User: A tyrosine on one of the target's strands meets a leucine, a methionine and an aspartate from my 94-residue minibinder. The target is the DUF5776 domain-containing protein of Levilactobacillus brevis.

Target: MVSHGHSSPKYVMAKGALNRYQTVNLDKKNRHYQRKQRAIFKVSYTDYSRNTSNRLTGVKRYKVAGGYISGNPRLVTNLYYQGRPHSRQVRVIARSGIRGYQHQNLTGRSYKIPKGKVLKIRRIIVRNGLVNRYQLTNGHYITANKTFVKTK

Starting binder: MSKLQKFIALLMSLAKRLEKADDEDEIENSLIDILMLIDELEAYLKAIGASSDDKKFAKSLDKAYEELNGDDLLDKKNIKKFLKEFRKILKKKQ

Structure prediction before any mutation:
């Protein structure tokens, strides 16, 4: 875990196989997500286990629809930056590339941008407190999802 | 058009985008956008003190997403099943 408790992530994606549990202690499985499913979760809040008595604070968990999942950064990843990056350049890291879109909500006409391409950002767009989109200098919009693009 | 009807129109547009998606990144990006828009709809309905029926509508969308989230998200049969249910929910509120 790189950062503690400054704010709860809002959207996370499973990095591999993952279980959902009934309780914050991750003691009764109620769903299994396989690696190929790449499950994406809306996080209601961050919580902490209560069955780790050798720690002053519990182990981080995320409350999601239908239960709790691990908050371990080796198992789940945040989708968006919380704070504005200093850089105005991003590199496409998604294996299949990304698309640039006519509209901010990633709709309308679109075109492929290959992996490895470096893009200049005109505006950083915040949605729900997260860096959710970038407007490129050509006026089109891309995802700011950290699994698709990385700040340089 | 009411704010609720604007949400429904955007969700329909995203459903069409998901239906047309051919690669992993397009599918995932479309699903993330749907999830975020449902979340924004729920926040809006809470902010205006919306009726129990409107809250149930939004929860039905959440449940449809969560059903898909339990299946292979990259399997087109699962996407088609999701889209059928998702559009059914949206049309009831149009």

Reply: That is target Y11, facing L35, M36 and D39 on the binder's second helix. Every structure and binding effect here is a computer prediction, not a measurement.

User: Could D33S/E66W boost binding to the target?

Reply: No, it likely reduces binding. D33 forms a salt bridge with target R133, and E66 on helix 3 with R20 and R31. The mutant has no reliable pose, but removing both acids probably costs those pairings.

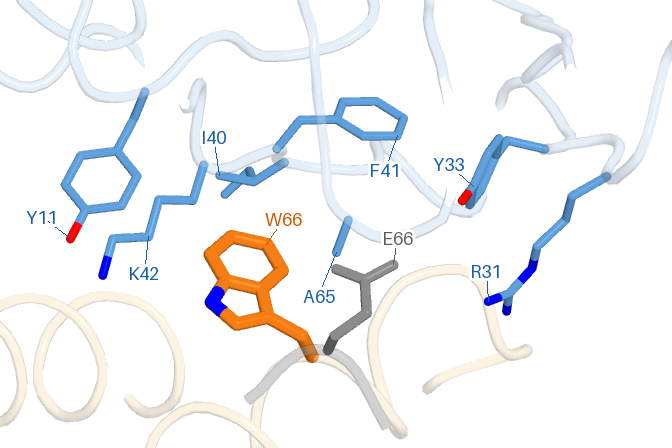
E66W near target R31, Y33 and K42, with the old side chain gray, the new orange and target residues blue. These views use one predicted model apiece and draw its polar contacts as dashes; some don't hold up in repeat predictions, and the text doesn't count them.

User: Would you expect M36Y/D62E/N69L to destabilise the complex?

Reply: Yes, it is likely destabilised. M36 nestles among target Y11, Y80, R127 and N132, D62 pairs with K42, and loop residue N69 hydrogen-bonds to the I40 backbone. Tyrosine may crowd methionine's niche, though the new arrangement is uncertain.

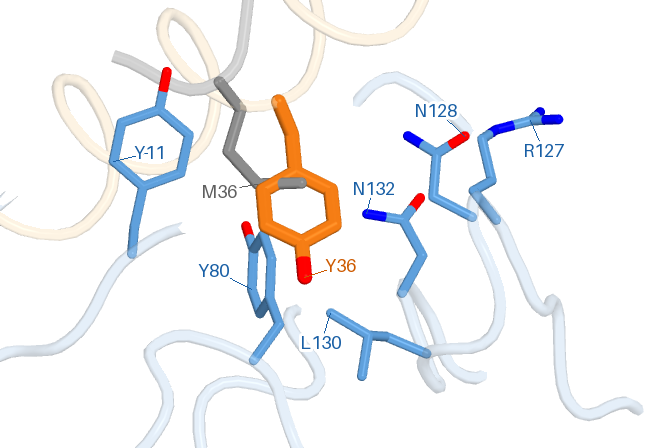
M36Y among target Y11, Y80, R127 and N132.

User: Tell me whether the L73M mutant gains or loses affinity.

Reply: Neither; predicted affinity is about unchanged. Either side chain at this loop position only grazes the target near Q37, so leucine stays.

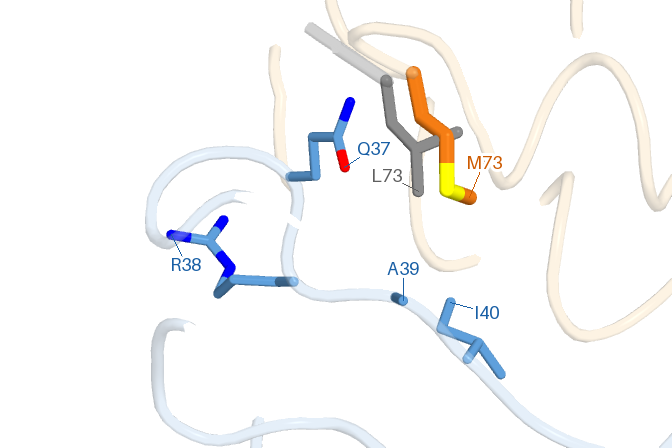
L73M beside target Q37, R38, A39 and I40.

User: What does L35R/M36A do to binding?

Reply: It weakens predicted binding. Both original residues lie against target Y11. No dependable pose emerges, but adding charge and shortening methionine plausibly spoil that hydrophobic contact.

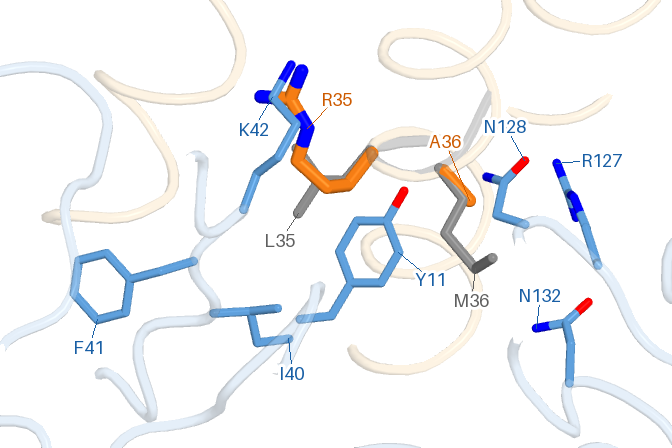
L35R/M36A overlaid on the earlier pose, near target Y11, K42 and R127.

User: Does R17L/D25G/E42V compromise binding relative to the best design so far?

Reply: Yes, it is predicted to. R17 on helix 1 hydrogen-bonds to the target backbone at N105 and L106, D25 does so at S96, and E42 pairs with K42. None of the replacements offers a polar side chain, though their separate effects are unknown.

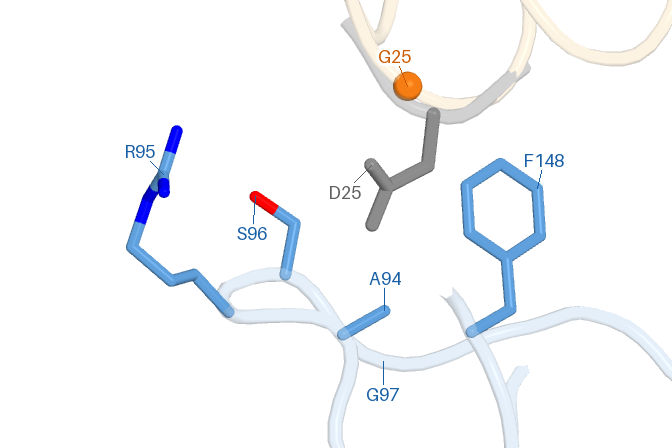
D25G overlaid on the earlier pose, near target S96 and F148.

User: Thinking about R17Q/D39E/Y65F for the binder. Worth it?

Reply: Probably not; binding is predicted to fall. D39 links target Y11 and K42, R17 reaches the target backbone, and Y65 brushes I40. Glutamate might be too long to replace D39, but that is conjecture without a trustworthy pose.

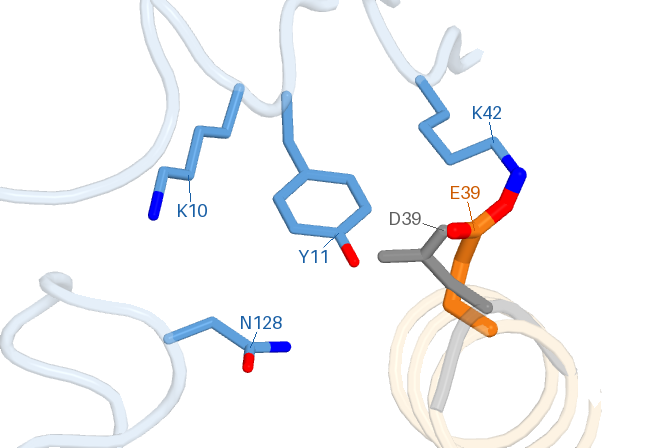
D39E beside target Y11 and K42.

User: Could L35A alone boost binding?

Reply: No, it likely reduces it. Alanine is probably too short to cover target Y11 as leucine does, although this mutant cannot be placed confidently.

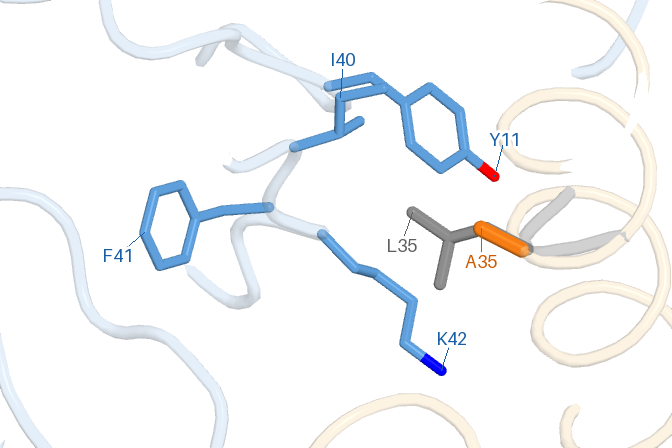
L35A overlaid on the earlier pose, near target Y11 and K42.

User: Would you expect L14H/I32Y/E66Y to destabilise the complex?

Reply: Yes, that is the prediction. L14 has no lasting target contact, while I32 fits against target I40, L79 and Y80. The new geometry is unresolved; tyrosine may overfill that hydrophobic patch, and E66Y removes the charge facing target R20 and R31.

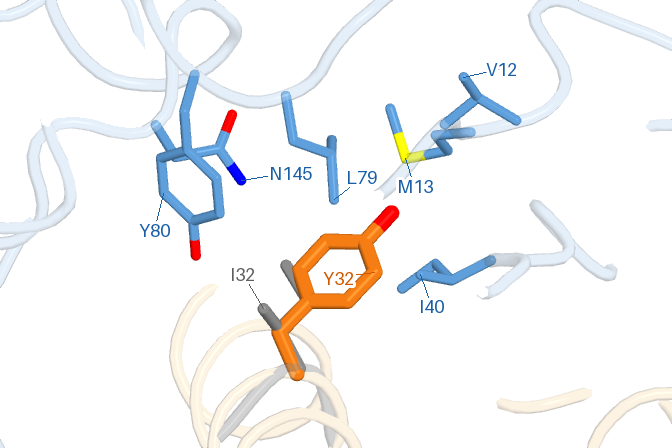
I32Y overlaid on the earlier pose, near target I40, L79 and Y80.

User: Tell me whether L10E/D25E/D71L gains or loses affinity.

Reply: It gains a great deal of predicted affinity and becomes the best design so far. D25 touched target S96 and F148. One carbon longer, E25 lies against I98, R99 and F148 and hydrogen-bonds to Y101 and the R99 backbone. Binder positions 10 and 71 have little contact before or after, while E40 picks up target N128. The extra reach is a plausible explanation, but no mutant isolates it.

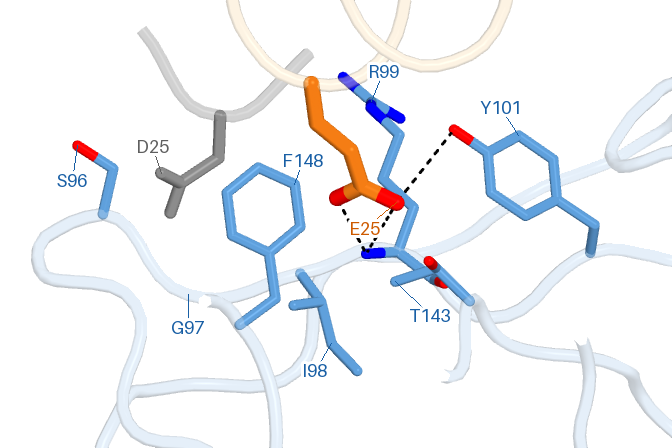
D25E among target I98, R99, Y101 and F148.

User: What does E24W/N29L do to binding?

Reply: It weakens modelled binding. On helix 2, W24 rests on target R38 in place of a salt bridge, and residue 29 moves from L106 to T143 and F148. Binder E25 loses its hold on I98 and the R99 backbone, which may outweigh the new packing.

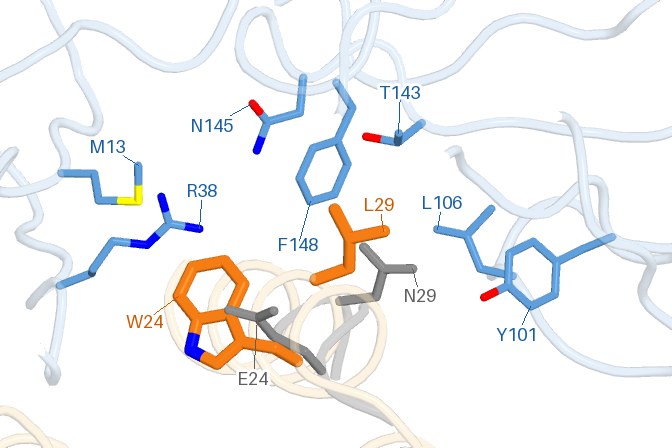
E24W/N29L near target R38, L106, T143 and F148.

User: Does E28R compromise binding relative to the best design so far?

Reply: No, it roughly matches it in the predictions, and E28 stays. The salt bridge with target R38 gives way to hydrogen bonds with the Q37 and R38 backbone, perhaps offsetting the repulsion between arginines.

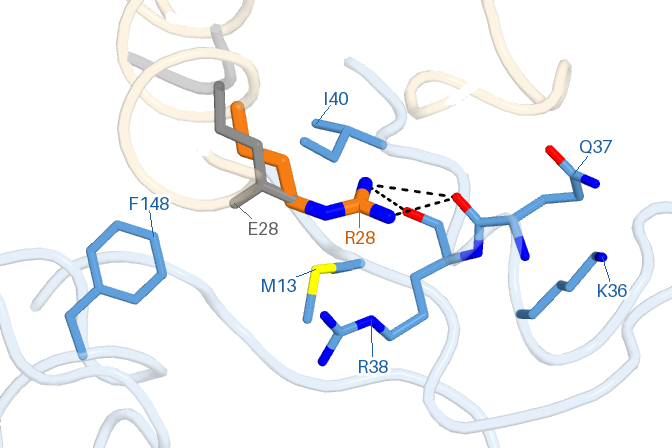
E28R beside target Q37 and R38.

User: Thinking about M36T/E67G/G70S. Worth it?

Reply: Probably not; binding is predicted to fall sharply. M36 leans on target Y11 and R127, whereas E67 and G70 only skim the surface. With no credible pose, I can only suggest that threonine is too short or that glycine loosens helix 3.

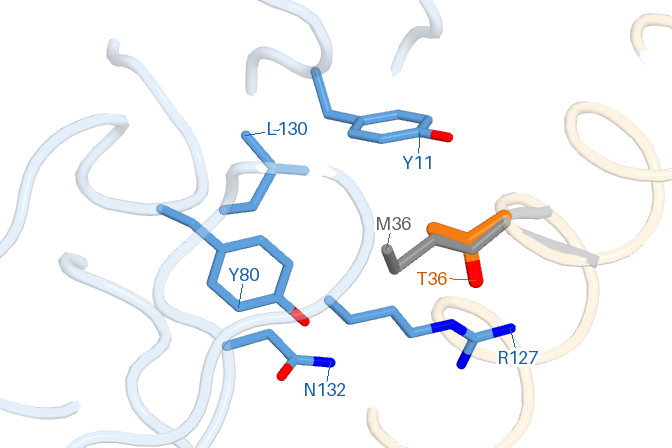
M36T overlaid on the earlier pose, near target Y11 and R127.

User: Could E24V boost binding?

Reply: Yes, it likely does, and it is carried forward. Valine gives up the salt bridge with target R38 and makes no stable contact of its own, so the contacts don't explain the gain.

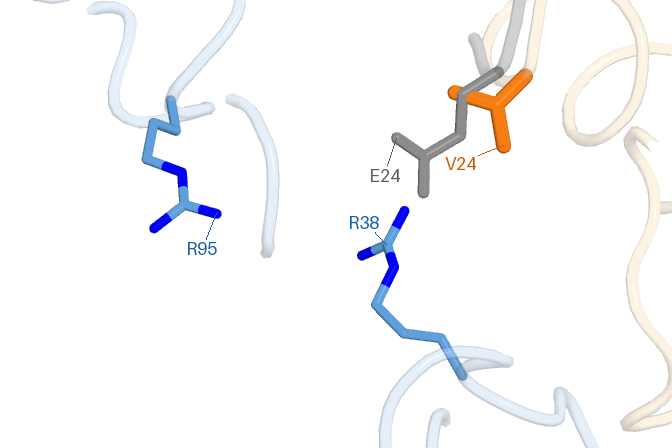
E24V near target R38 and R95.

User: Would you expect N29D/A50D/N69Q to destabilise the complex?

Reply: Yes, it is likely much less stable. Q69 keeps the hydrogen bond to target I40 but loses N69's contacts with R31 and A39. D29 leaves target L106 for T143 and F148, and binder E25 again loses I98 and the R99 backbone. Either shift could matter; position 50 stays off the interface.

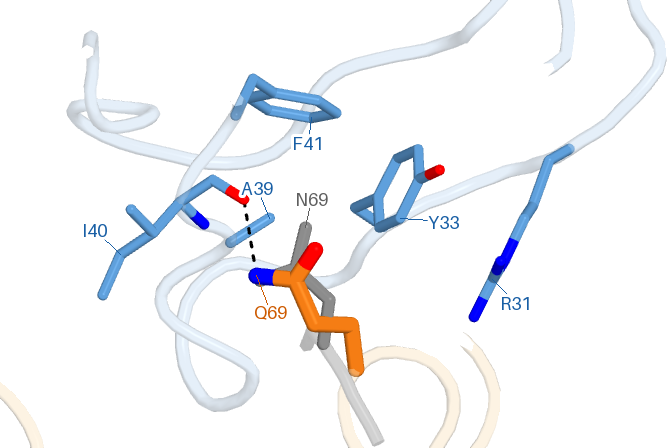
N69Q near target R31, A39 and I40.

User: Tell me whether L37T/E42R gains or loses affinity.

Reply: It gains predicted affinity, so both helix 2 mutations are kept. L37 hardly reached target R127, whereas threonine hydrogen-bonds to it. R42 has no steady partner, and target K42 loses its salt bridges to binder positions 42 and 62. The new bond may compensate, but neither mutation is seen alone.

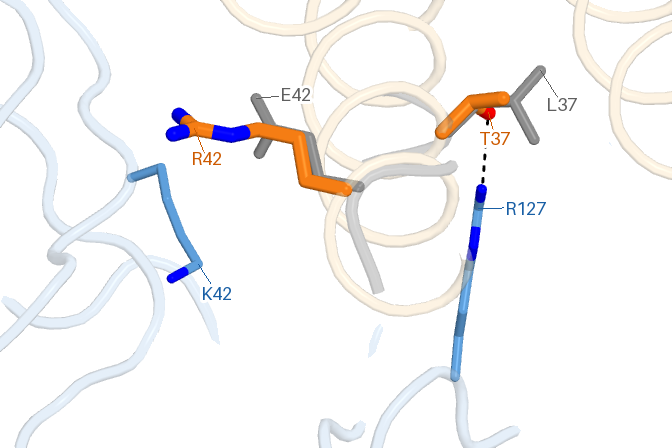
L37T/E42R with target R127 and K42.

User: What does E66W/L68Q do to binding?

Reply: It is expected to weaken it. E66 engages target R20, R31 and Y33, while tryptophan settles against I40, F41 and K42. Q68 loses only a glancing contact with R31. Packing seems a poor substitute for an acid facing two arginines.

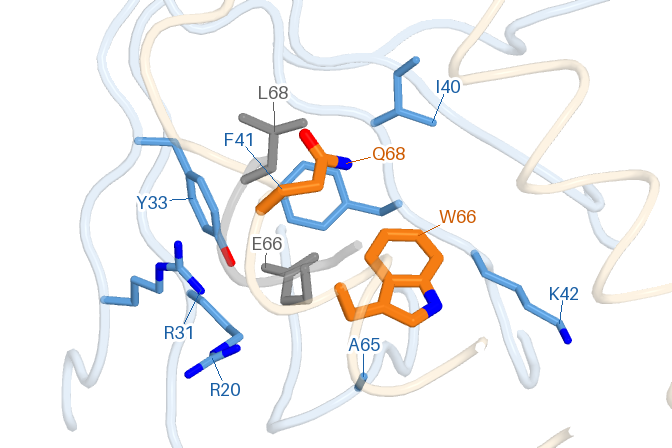
E66W/L68Q near target R20, R31, Y33 and F41.

User: Does L35W/T37E/D72L compromise binding relative to the best design so far?

Reply: Yes, predicted binding drops steeply. L35 sits against target Y11 and K42, T37 bonds to R127, and loop residue D72 has a backbone hydrogen bond with Q37. Tryptophan may be too bulky, but there is no convincing pose to check.

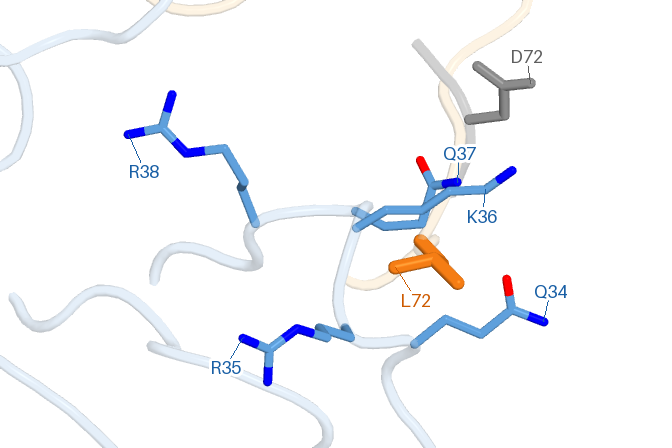
D72L overlaid on the earlier pose, near target K36, Q37 and R38.

User: Which design comes out best, and what does this target want?

Reply: The best carries L10E/E24V/D25E/L37T/E42R/D71L and is predicted to bind far better than the start.

Its sequence: MSKLQKFIAELMSLAKRLEKADDVEEIENSLIDILMTIDELRAYLKAIGASSDDKKFAKSLDKAYEELNGLDLLDKKNIKKFLKEFRKILKKKQ

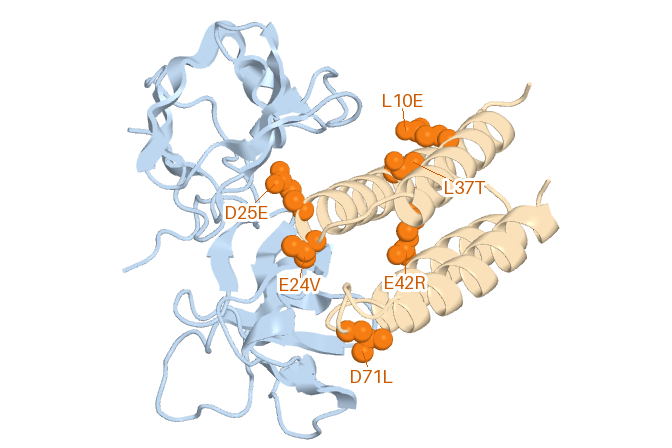
The final complex, with the target pale blue, the binder pale orange and side chains that differ from the start as orange spheres.

The predictions favor a hydrophobic centre on helix 2, with I32 against target I40, L79 and Y80, and L35 and M36 against Y11. Around it, binder acids meet the target's basic residues: D33 with R127 and R133, D39 with K42, E40 with R127, and E66 with R20 and R31. They also favor designs with glutamate at 25 reaching target I98, R99 and Y101, threonine at 37 bonding to R127, and asparagines at 29 and 69, though that evidence comes from combined mutations.

Not every salt bridge appears necessary, since those from binder positions 24, 28 and 42 can go without a net predicted loss. The predictions argue most directly against shrinking L35 to alanine. More tentatively, they disfavor aromatics at 32, 35, 36 or 66, short side chains at 36, and changes that pull E25 away from the target strand.